Designing an antibody Fv against a putative Se/S carrier protein

The surface this antibody covers is a stretch of β-strands and adjoining loops, where exposed hydrophobic side chains lie among several lysines. It belongs to a putative Se/S carrier protein-like domain-containing protein from Tissierellia.

Target, possibly a single domain of that protein: MEEKYLLLTFTTVSHTMQIEKELKTLEKKFKTIPTPREVSRSCGLAILLDPIELDFIKNLKKEGKTIDYVWTFEKTEDRGNVVTQVDI

Starting Fv: VH: QVQLVQSGAEVKKPGASVKVSCKASGYTFTDYTINWMRQAPGQGLEWMGWIIPMSGITTYADKFQGRVTFTLDTSISTAYMELSRLRSDDTAVYYCARENFSFLSDDEEPIWGQGTLVTVSS VL: DVVMTQSPLSLPVTLGQPASISCRSSQSLLFSGLSNELHWYLQKPGQSPQLLIYEASKRASGVPDRFSGSGSGTDFTLKISRVEAEDVGVYYCMQDLQTPYTFGQGTKLEIK

Predicted structure:
């Protein structure tokens, strides 16, 4: 019914591409998408992941990897797309 | 009415370049990605990459990296695909398409251009 | 790259009879445990492809309910409950989970 994802946003496209490469190397499932309209600060290229990866993403960000913000992204039937920043 | 109208057929020699246009109408051009595909005669469809009109960001399939360039003219809602150093196996119908299946689109229907035949022959 | 394999590649069908097309991906297309990033297109003779089914099982706008999609993960099926003359063309499955986006080889449906 409702679909929920993690959304990673980046300061630059180069940062997005760096994370894409790491995710591919680690064989993580992800989808590269244009940054959703609901997000006001981004280079325009973002990454969606399964919410089960939250702890993994928290560790990458703590290690200083080039992730700017982490959000939950939720597709709803009655409210449209809902994007909520994850405090990390 | 949402439409993508492509430029007409082209005949090229090996080594030349081709530039195909894709003019959008009936929607806000900068709200959706433009994907480029091709289809060789009697063959299946092949994705070449995409461009994000809002930002100009491009992603190219590795096979085409270094030979293809996607560009835009947002003032006339038009996307372009240029393929250089053409070879006979680049003979195909080239399509542009607006994406609307993704997690971002609230439009449920993808729109494809009518296709542009590019023939590369010596 | 994700390889999409369709069968059969040629599908002659008697008008009014059912048809079934299989698509198998080399990697699971089930994203986030929720949606399969697998779509079905029909390319009618002389036309550009048009969407039939998105996310494995959802009918696109204006698509008759005789078309249905099923499956999850790596195995997907498109069914037509009663083939009509207008259903002639080439059917493609397509994945958009991982770039490069890839299509199956196509299944040519013909009326016998």
């Amino acid at each position: 019914m409702e679909e929920k994802y993690l959304l990673l946003t980046f300061t630059t496209v180069s940062h997005t591409m760096q994370i894409e490469k790491e995710l591919k190397t680690l064989e993580k499932k992800f989808k590269t998408i244009p940054t959703p309209r609901e997000v006001s600060r981004s280079c325009g290229l973002a990454i969606l992941l399964d919410p089960i990866e939250l702890d993994f993403i928290k560790n990458l960000k703590k290690e200083g990897k080039t992730i700017d913000y982490v959000w939950t992204f939720e597709k709803t039937e009655d409210r449209g797309n809902v994007v909520t920043q994850v405090d990390i | 009415q949402v439409q993508l109208v492509q430029s007409g057929a082209e005949v090229k020699k090996p080594g030349a370049s081709v530039k195909v246009s894709c003019k959008a109408s009936g929607y806000t051009f900068t709200d959706y990605t433009i994907n480029w595909m091709r289809q060789a005669p009697g063959q299946g469809l092949e994705w070449m990459g995409w461009i994000i009109p809002m930002s100009g960001i491009t992603t190219y399939a590795d096979k085409f990296q270094g030979r293809v360039t996607f560009t835009l003219d947002t003032s006339i809602s038009t996307a372009y695909m240029e393929l250089s150093r053409l070879r006979s196996d680049d003979t195909a119908v080239y399509y542009c398409a607006r994406e609307n299946f993704s997690f971002l689109s609230d439009d449920e229907e993808p729109i494809w251009g009518q296709g542009t035949l590019v023939t590369v022959s010596s | 790259d994700v390889v999409m394999t369709q069968s059969p590649l040629s599908l002659p069908v008697t008008l009014g009879q059912p048809a079934s097309i299989s698509c198998r991906s080399s990697q699971s297309l089930l994203f986030s445990g929720l949606s399969n990033e697998l779509h079905w297109y029909l390319q009618k003779p002389g036309q550009s492809p048009q969407l039939l089914i998105y996310e494995a099982s959802k009918r696109a706008s204006g698509v008759p309910d005789r078309f249905s999609g099923s499956g999850s993960g790596t195995d997907f099926t498109l069914k037509i409950s009663r083939v009509e003359a207008e259903d002639v063309g080439v059917y493609y499955c397509m994945q958009d989970l991982q770039t490069p986006y890839t299509f199956g080889q196509g299944t040519k449906l013909e009326i016998k």

Binder residues carry H: or L: for the heavy or light chain, and target residues have no prefix. Numbering is sequential along each chain. All structures and outcomes here are computed predictions, and none has been confirmed by experiment.

At the start, CDR-H2 covers Val13, Pro34 and Leu45, while CDR-H3 lies across Tyr5, Pro36, Leu48 and Phe73. The light chain follows Lys29 to Lys31, meeting Lys31 with two carboxylates. Each variant is made from the template, meaning the best design so far, and compared with it.

1. The first variant combines H:T33S, H:S102R and L:L97H. The original residues only graze the target: H:Thr33 at Pro34, H:Ser102 at Lys75, and L:Leu97 at Phe30 and Lys31. Predicted affinity is far lower. The Fv cannot be placed reliably, so there are no new contacts to read. An arginine near Lys75 might be repelled, but that is conjecture.

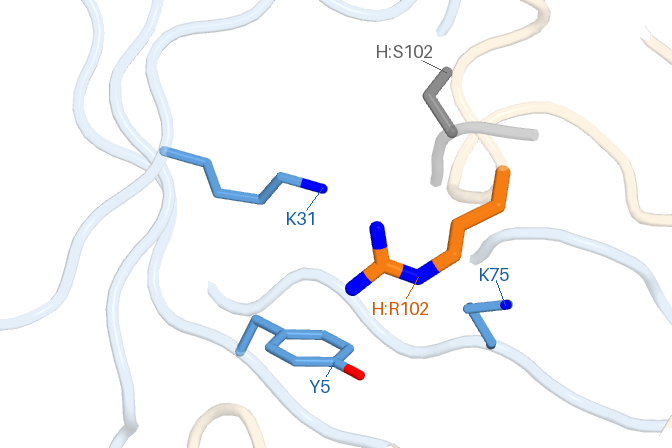
H:S102R near Tyr5, Lys31 and Lys75, with the old side chain gray, the new one orange and target residues blue. These views use one predicted model apiece and draw its polar contacts as dashes; the text goes by what most predictions agree on, which may be fewer bonds.

2. H:F103D replaces a ring lying against Tyr5, Leu48, Phe73 and Lys75, and L:E55Y removes a negative charge near Glu3. The modelled interaction gets weaker. H:Asp103 makes no lasting contact, and L:Tyr55 just reaches Lys75. A short carboxylate probably suits this largely hydrophobic patch poorly, outweighing any relief of repulsion.

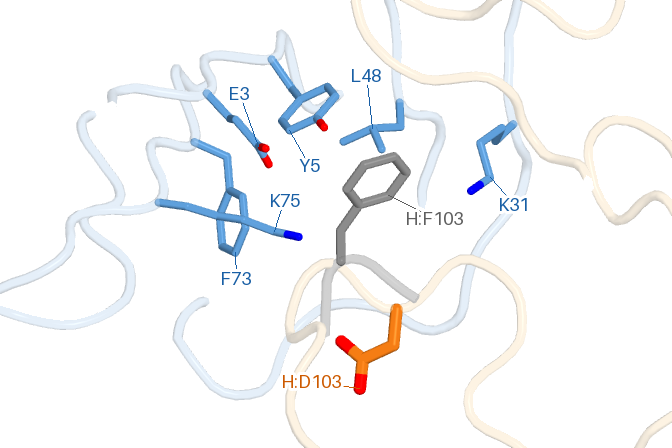
H:F103D with Tyr5, Leu48, Phe73 and Lys75.

3. H:F103V shrinks the same side chain, while H:W50L removes the indole covering Ile33, Pro34 and Leu45. The pair is predicted to be very harmful, and no dependable binding orientation emerges. Losing two large aromatics together plausibly leaves too little buried surface, though their shares cannot be separated.

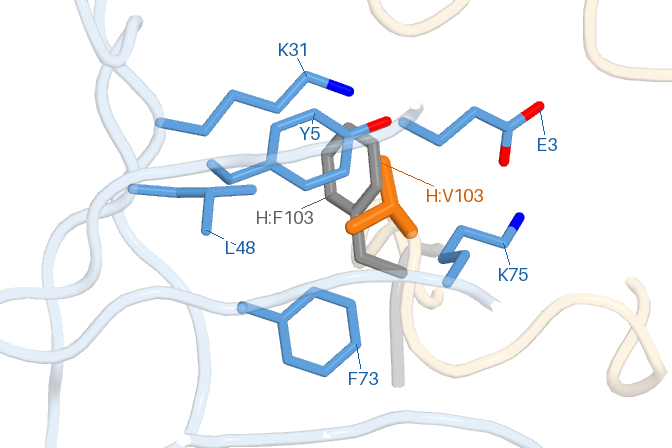
H:F103V among Tyr5, Leu48, Phe73 and Lys75.

4. H:F103I revisits the ring on the Tyr5 and Leu48 patch, and L:F31L replaces another that touches Tyr5, Lys29 to Lys31, Leu48 and Leu49. Predicted affinity is higher, and both replacements enter the template. Each new side chain still reaches Tyr5 and Leu48, the H:Ile103 backbone hydrogen-bonds to Lys75, and H:Asp106 gains a salt bridge to that lysine. Two medium aliphatic groups may share the patch more comfortably than two rings.

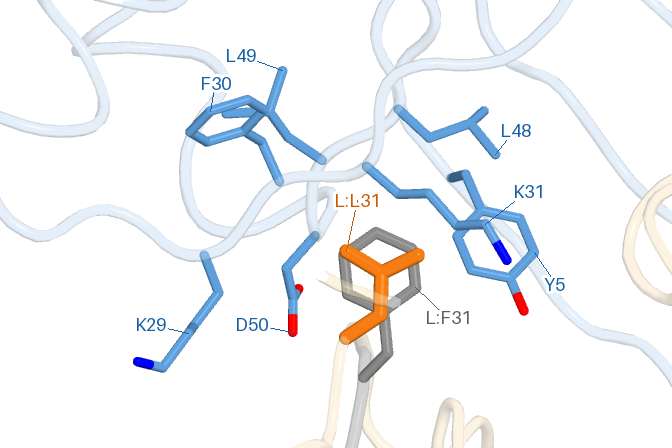
L:F31L beside Tyr5, Lys29, Phe30, Lys31 and Leu48.

5. H:S102R changes a residue now bonded through its backbone to Lys75, and L:L97W enlarges one that skims Lys29 to Lys31. This is predicted to be harmful. H:Arg102 keeps the backbone bond and L:Trp97 rests on Lys29 and Phe30, but L:Leu31 loses Phe30 and L:Gln27 loses its hydrogen bond to Lys29. The indole may simply displace existing contacts.

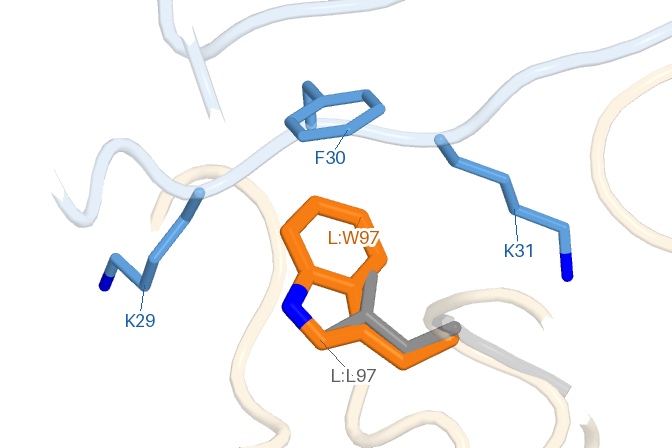
L:L97W next to Lys29, Phe30 and Lys31.

6. H:S55N alters a serine with no consistent partner, and L:S32V one that sits against Tyr5. The combination is predicted to be harmless but brings no gain, so the template stays. L:Val32 spreads over Tyr5, Asp50 and Pro51, and H:Asn55 brushes Cys43 and Gly44. Losses nearby, including the contact of L:Leu31 with Phe30, may offset these additions.

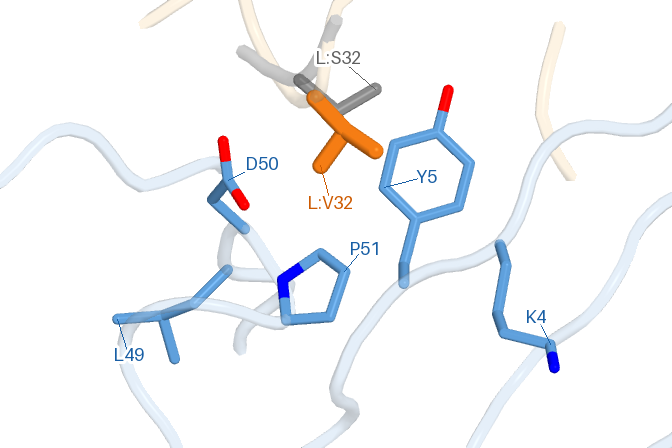
L:S32V with Tyr5, Asp50 and Pro51.

7. L:S32V returns beside Tyr5, now with L:E37F, which replaces a glutamate that lies along Lys31 and forms a salt bridge with it. The modelled interaction gets stronger, and this becomes the template. L:Val32 meets Tyr5 and Asp50, and L:Phe37 lies against Lys31. A ring can cover a lysine's methylenes while L:Asp96 still pairs with its charge. Variant 6 hints that the valine is insufficient by itself, but neither replacement is tested alone.

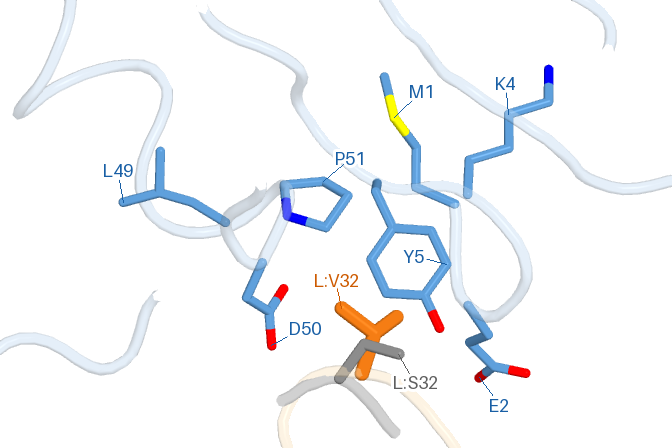
L:S32V with Met1, Tyr5, Asp50 and Pro51.

8. Next come H:D106E, L:L30W and L:V32H. In this template H:Asp106 lightly touches Lys75, L:Leu30 has a backbone hydrogen bond to Lys29, and L:Val32 covers Tyr5 and Asp50. Predicted affinity is lower. L:His32 leaves Tyr5 to rest on Asp50 and Pro51, L:Trp30 only keeps the backbone bond, and H:Glu106 finds no partner. H:Ser102 and H:Ser105 also lose their backbone bonds to Lys75, so both loops may contribute.

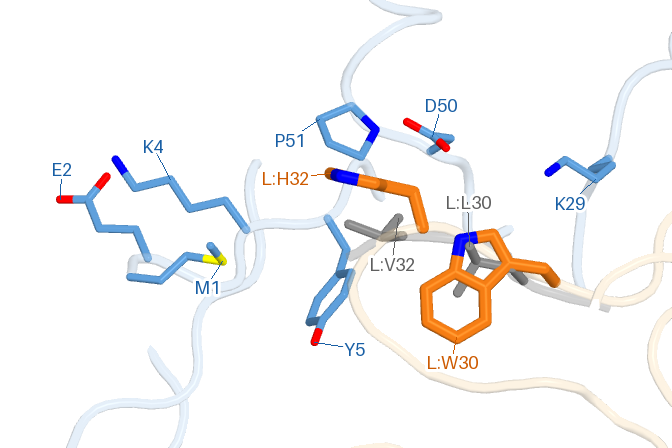
L:V32H and L:L30W near Tyr5, Lys29, Asp50 and Pro51.

9. H:I103F restores the ring where isoleucine contacts Tyr5, Leu48 and Phe73. With it come H:D106P, at the edge of Lys75, and L:F37I, on Lys31. Together they are predicted to be harmful. H:Phe103 keeps Leu48 but trades the two aromatics for Lys31 and Lys75, H:Pro106 is disengaged, and L:Ile37 hardly reaches Lys31. Poorer coverage of the hydrophobic patch is one plausible cause.

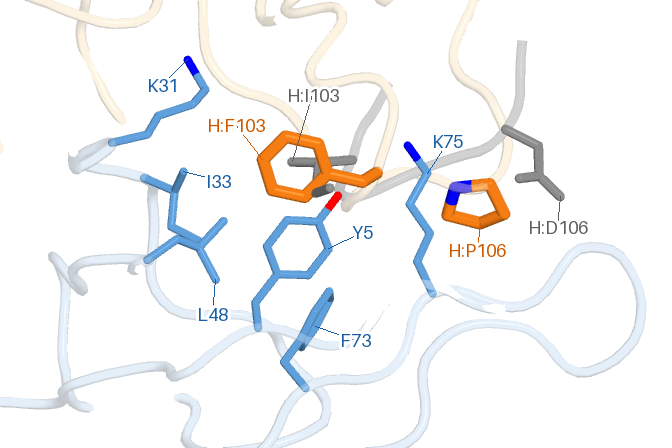
H:I103F and H:D106P with Tyr5, Leu48, Phe73 and Lys75.

10. H:D106P again removes the aspartate near Lys75, this time with L:F37L replacing the ring on Lys31. The result is a weaker modelled interaction. L:Leu37 still contacts Lys31, but H:Pro106 has no partner, and H:Phe101, H:Ser102 and H:Ile103 lose Ile33, Lys75 and Leu48 respectively. Proline may distort CDR-H3, although a cost from the leucine cannot be excluded.

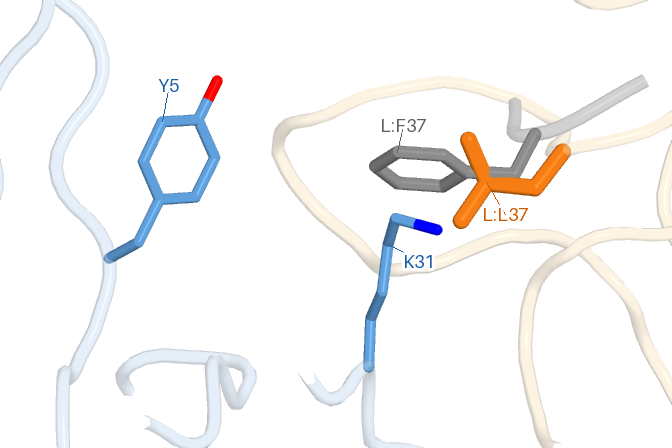
L:F37L beside Tyr5 and Lys31.

11. H:D106Y, near Lys75, accompanies L:D96E and L:L97W. L:Asp96 holds Lys31 by both a salt bridge and a backbone hydrogen bond, while L:Leu97 grazes Phe30 to Thr32. Predicted affinity drops, and the Fv shifts on the target. L:Glu96 keeps only the backbone bond, L:Trp97 leans on Lys31, and H:Tyr106 makes no stable contact. The longer acid or its bulky neighbour may spoil the geometry of the charge pair.

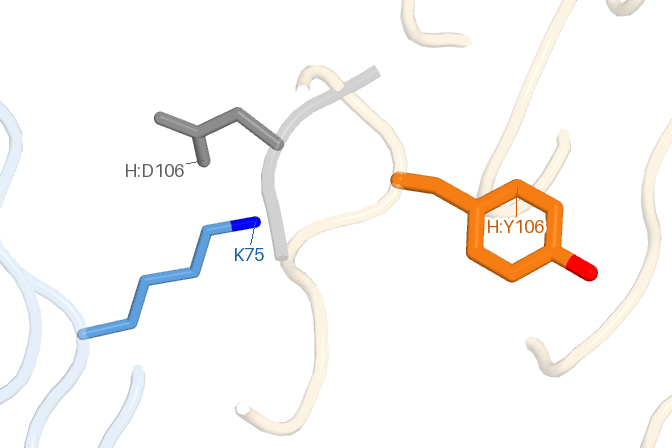
H:D106Y with Lys75.

12. H:I57V trims a side chain on Val13, Gly44 and Leu45. H:L104F enlarges one on Ile33, Pro34, Pro36 and Phe73, and H:S105R changes a residue whose backbone bonds to Lys75. The set is predicted to be harmful. H:Val57 loses Gly44, H:Phe104 touches only Phe73 and Asn81, and H:Arg105 lands near Arg37. Lost packing and charge repulsion could both contribute.

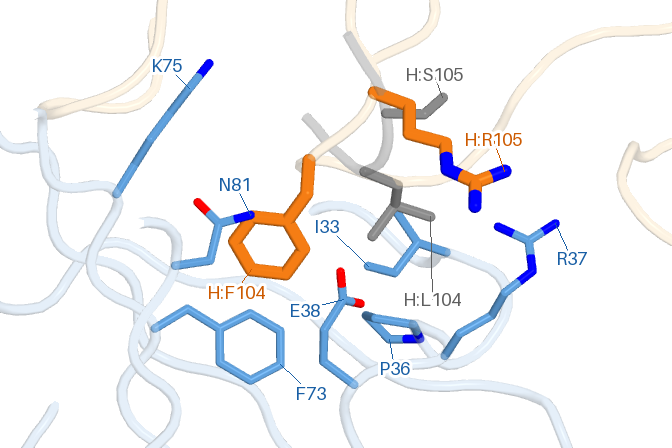
H:L104F and H:S105R with Pro36, Arg37, Phe73, Lys75 and Asn81.

13. H:L104I moves the branch point of that same leucine, L:F37W enlarges the ring on Lys31, and L:Q98D replaces a glutamine that touches Phe30 and hydrogen-bonds to the Lys28 backbone. The modelled interaction weakens. H:Ile104 keeps Pro36 and adds Glu38 but leaves Ile33, Pro34 and Phe73. L:Trp37 stays on Lys31, while L:Asp98 merely brushes Lys24. An aspartate side chain cannot donate a hydrogen bond as glutamine does, which may explain part of the loss.

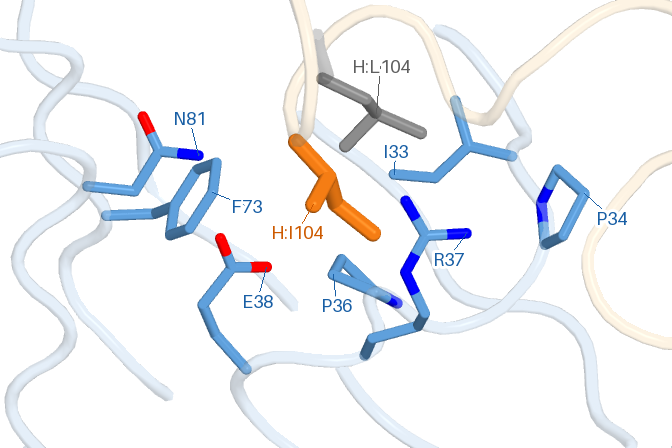
H:L104I among Ile33, Pro34, Pro36, Glu38 and Phe73.

14. This variant carries H:M54E, H:F101D and L:S35V. H:Met54 has no regular contact, H:Phe101 rests on Lys31, Ile33 and Pro34, and L:Ser35 hydrogen-bonds to Tyr5. The combination is predicted to be helpful, and all three join the template. L:Val35 and L:Leu34 now lie against Glu3, and hydrogen bonds link L:Ser28 to Lys29 and the L:Val32 backbone to Asp50. H:Glu54 remains free and H:Asp101 only skims the ring's former partners. A better seated CDR-L1 may matter, but the contacts do not explain why losing the ring is tolerated.

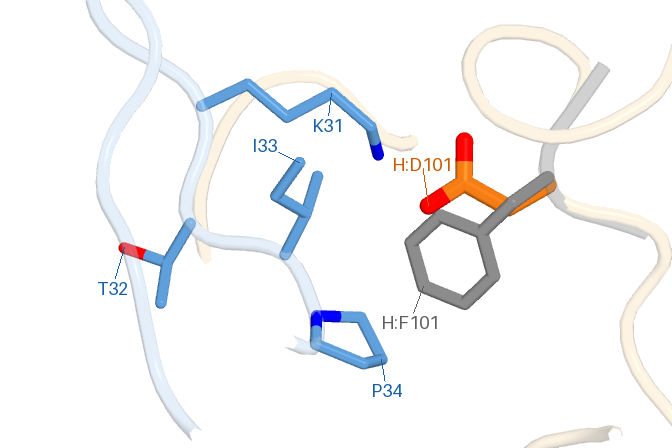
H:F101D beside Lys31, Thr32, Ile33 and Pro34.

15. H:S102T and H:D106P both alter partners of Lys75, which in this template takes a backbone hydrogen bond from the serine and a salt bridge from the aspartate. Predicted affinity is lower. H:Thr102 preserves its bond, but H:Pro106 offers the lysine nothing, and the two newly gained CDR-L1 hydrogen bonds disappear. The missing charge pair is a likely contributor.

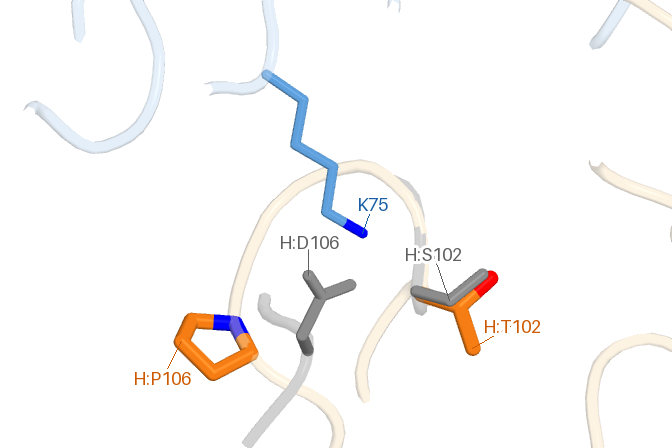
H:S102T and H:D106P with Lys75.

16. H:W50I removes the indole on Pro34, while H:I57Y puts a ring where isoleucine meets Val13, Gly44 and Leu45. The modelled interaction gets much weaker. H:Tyr57 actually reaches further, adding Met17, Thr32 and a hydrogen bond to Glu20, but H:Ile50 disengages and the light chain gives up contacts with Glu3, Phe30 and Asp50. Together with variant 3, this suggests that the tryptophan helps seat the Fv, though it is never replaced alone.

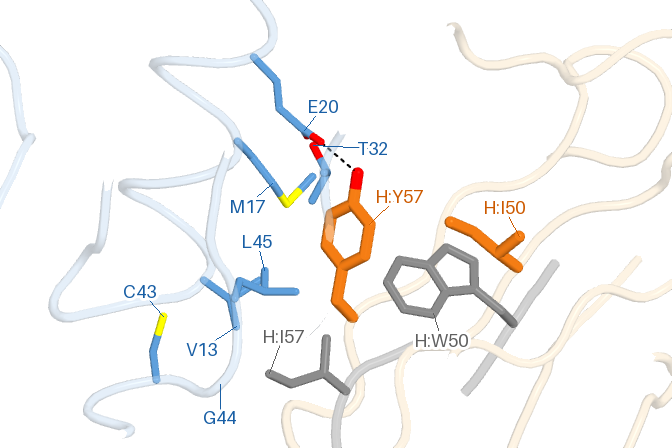
H:I57Y and H:W50I near Val13, Met17, Glu20, Thr32 and Leu45.

17. H:S55N and H:D107P change residues without lasting contacts, and L:L34G deletes a side chain lying on Met1 and Glu3. The variant is predicted to be harmful. H:Asn55 grazes Cys43 and Gly44, H:Pro107 grazes Lys75, and L:Gly34 loses touch with the target. L:Asp96 also loses its salt bridge to Lys31. Glycine may both uncover the target's N-terminus and loosen CDR-L1.

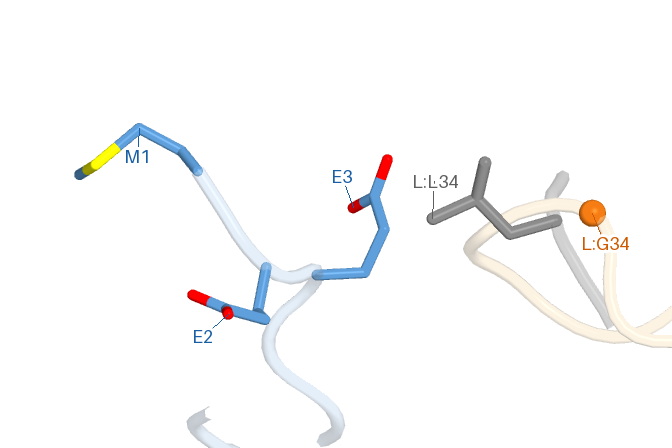
L:L34G with Met1, Glu2 and Glu3.

18. H:I57L swaps isomers against Val13, Gly44 and Leu45, and H:D106S removes the carboxylate paired with Lys75. Predicted affinity falls. H:Leu57 keeps the same partners, whereas H:Ser106 has none, and CDR-L1 loses hydrogen bonds to Lys29 and Asp50. As in variant 15, the lost salt bridge is a reasonable suspect, here without the complication of proline.

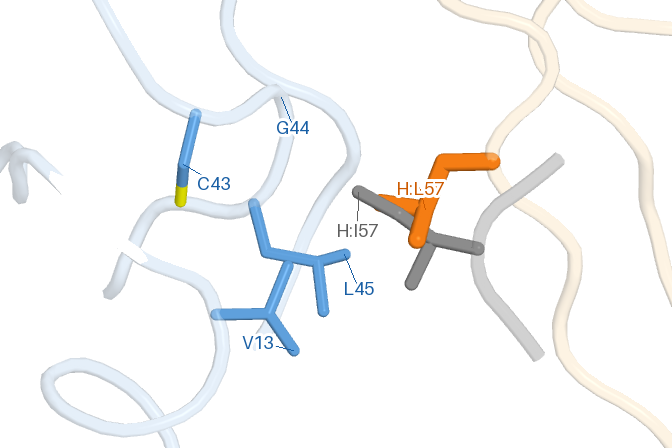
H:I57L with Val13, Cys43, Gly44 and Leu45.

The best design is variant 14, whose predicted affinity is far higher than that of the starting Fv and whose interface is modelled with confidence. It carries H:M54E, H:F101D, H:F103I, L:F31L, L:S32V, L:S35V and L:E37F.

Final Fv: VH: QVQLVQSGAEVKKPGASVKVSCKASGYTFTDYTINWMRQAPGQGLEWMGWIIPESGITTYADKFQGRVTFTLDTSISTAYMELSRLRSDDTAVYYCARENDSILSDDEEPIWGQGTLVTVSS VL: DVVMTQSPLSLPVTLGQPASISCRSSQSLLLVGLVNFLHWYLQKPGQSPQLLIYEASKRASGVPDRFSGSGSGTDFTLKISRVEAEDVGVYYCMQDLQTPYTFGQGTKLEIK

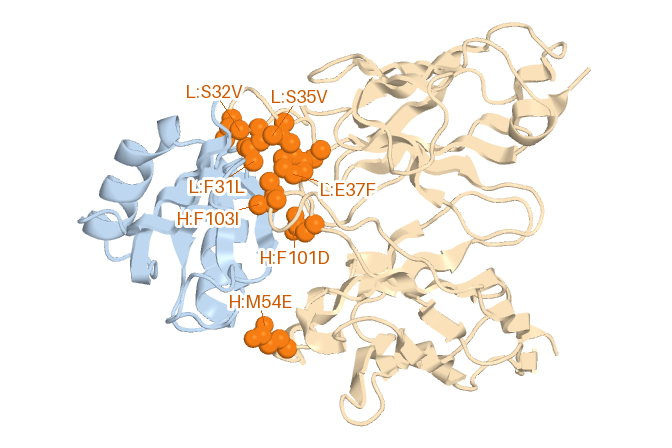
The final complex, with the target pale blue, the binder pale orange and side chains that differ from the start as orange spheres.

Because the replacements come in groups, preferences at single positions remain inferences. The predictions favor aliphatic side chains around Tyr5: H:Ile103, which also reaches Leu48 and Phe73, along with L:Leu31 and L:Val32. They favor keeping H:Trp50 and H:Leu104 on the Pro34 and Pro36 stretch and H:Ile57 against Val13 and Leu45, with L:Leu34 and L:Val35 covering the N-terminal segment.

The lysines provide the polar anchors. In the preferred models, Lys31 has a ring from L:Phe37 and a short acid from L:Asp96, while Lys75 has H:Asp106 and the H:Ser102 backbone. CDR-L1 hydrogen-bonds to Lys29, and L:Gln98 to the backbone of Lys28.

The predictions disfavor combinations that put a charge at H:103, arginine at H:102 or H:105, or tryptophan at L:97, and those that shrink H:Trp50 or replace H:Asp106. Overall they favor a snug hydrophobic fit with the lysine contacts intact over extra bulk that gains local contacts while others are lost.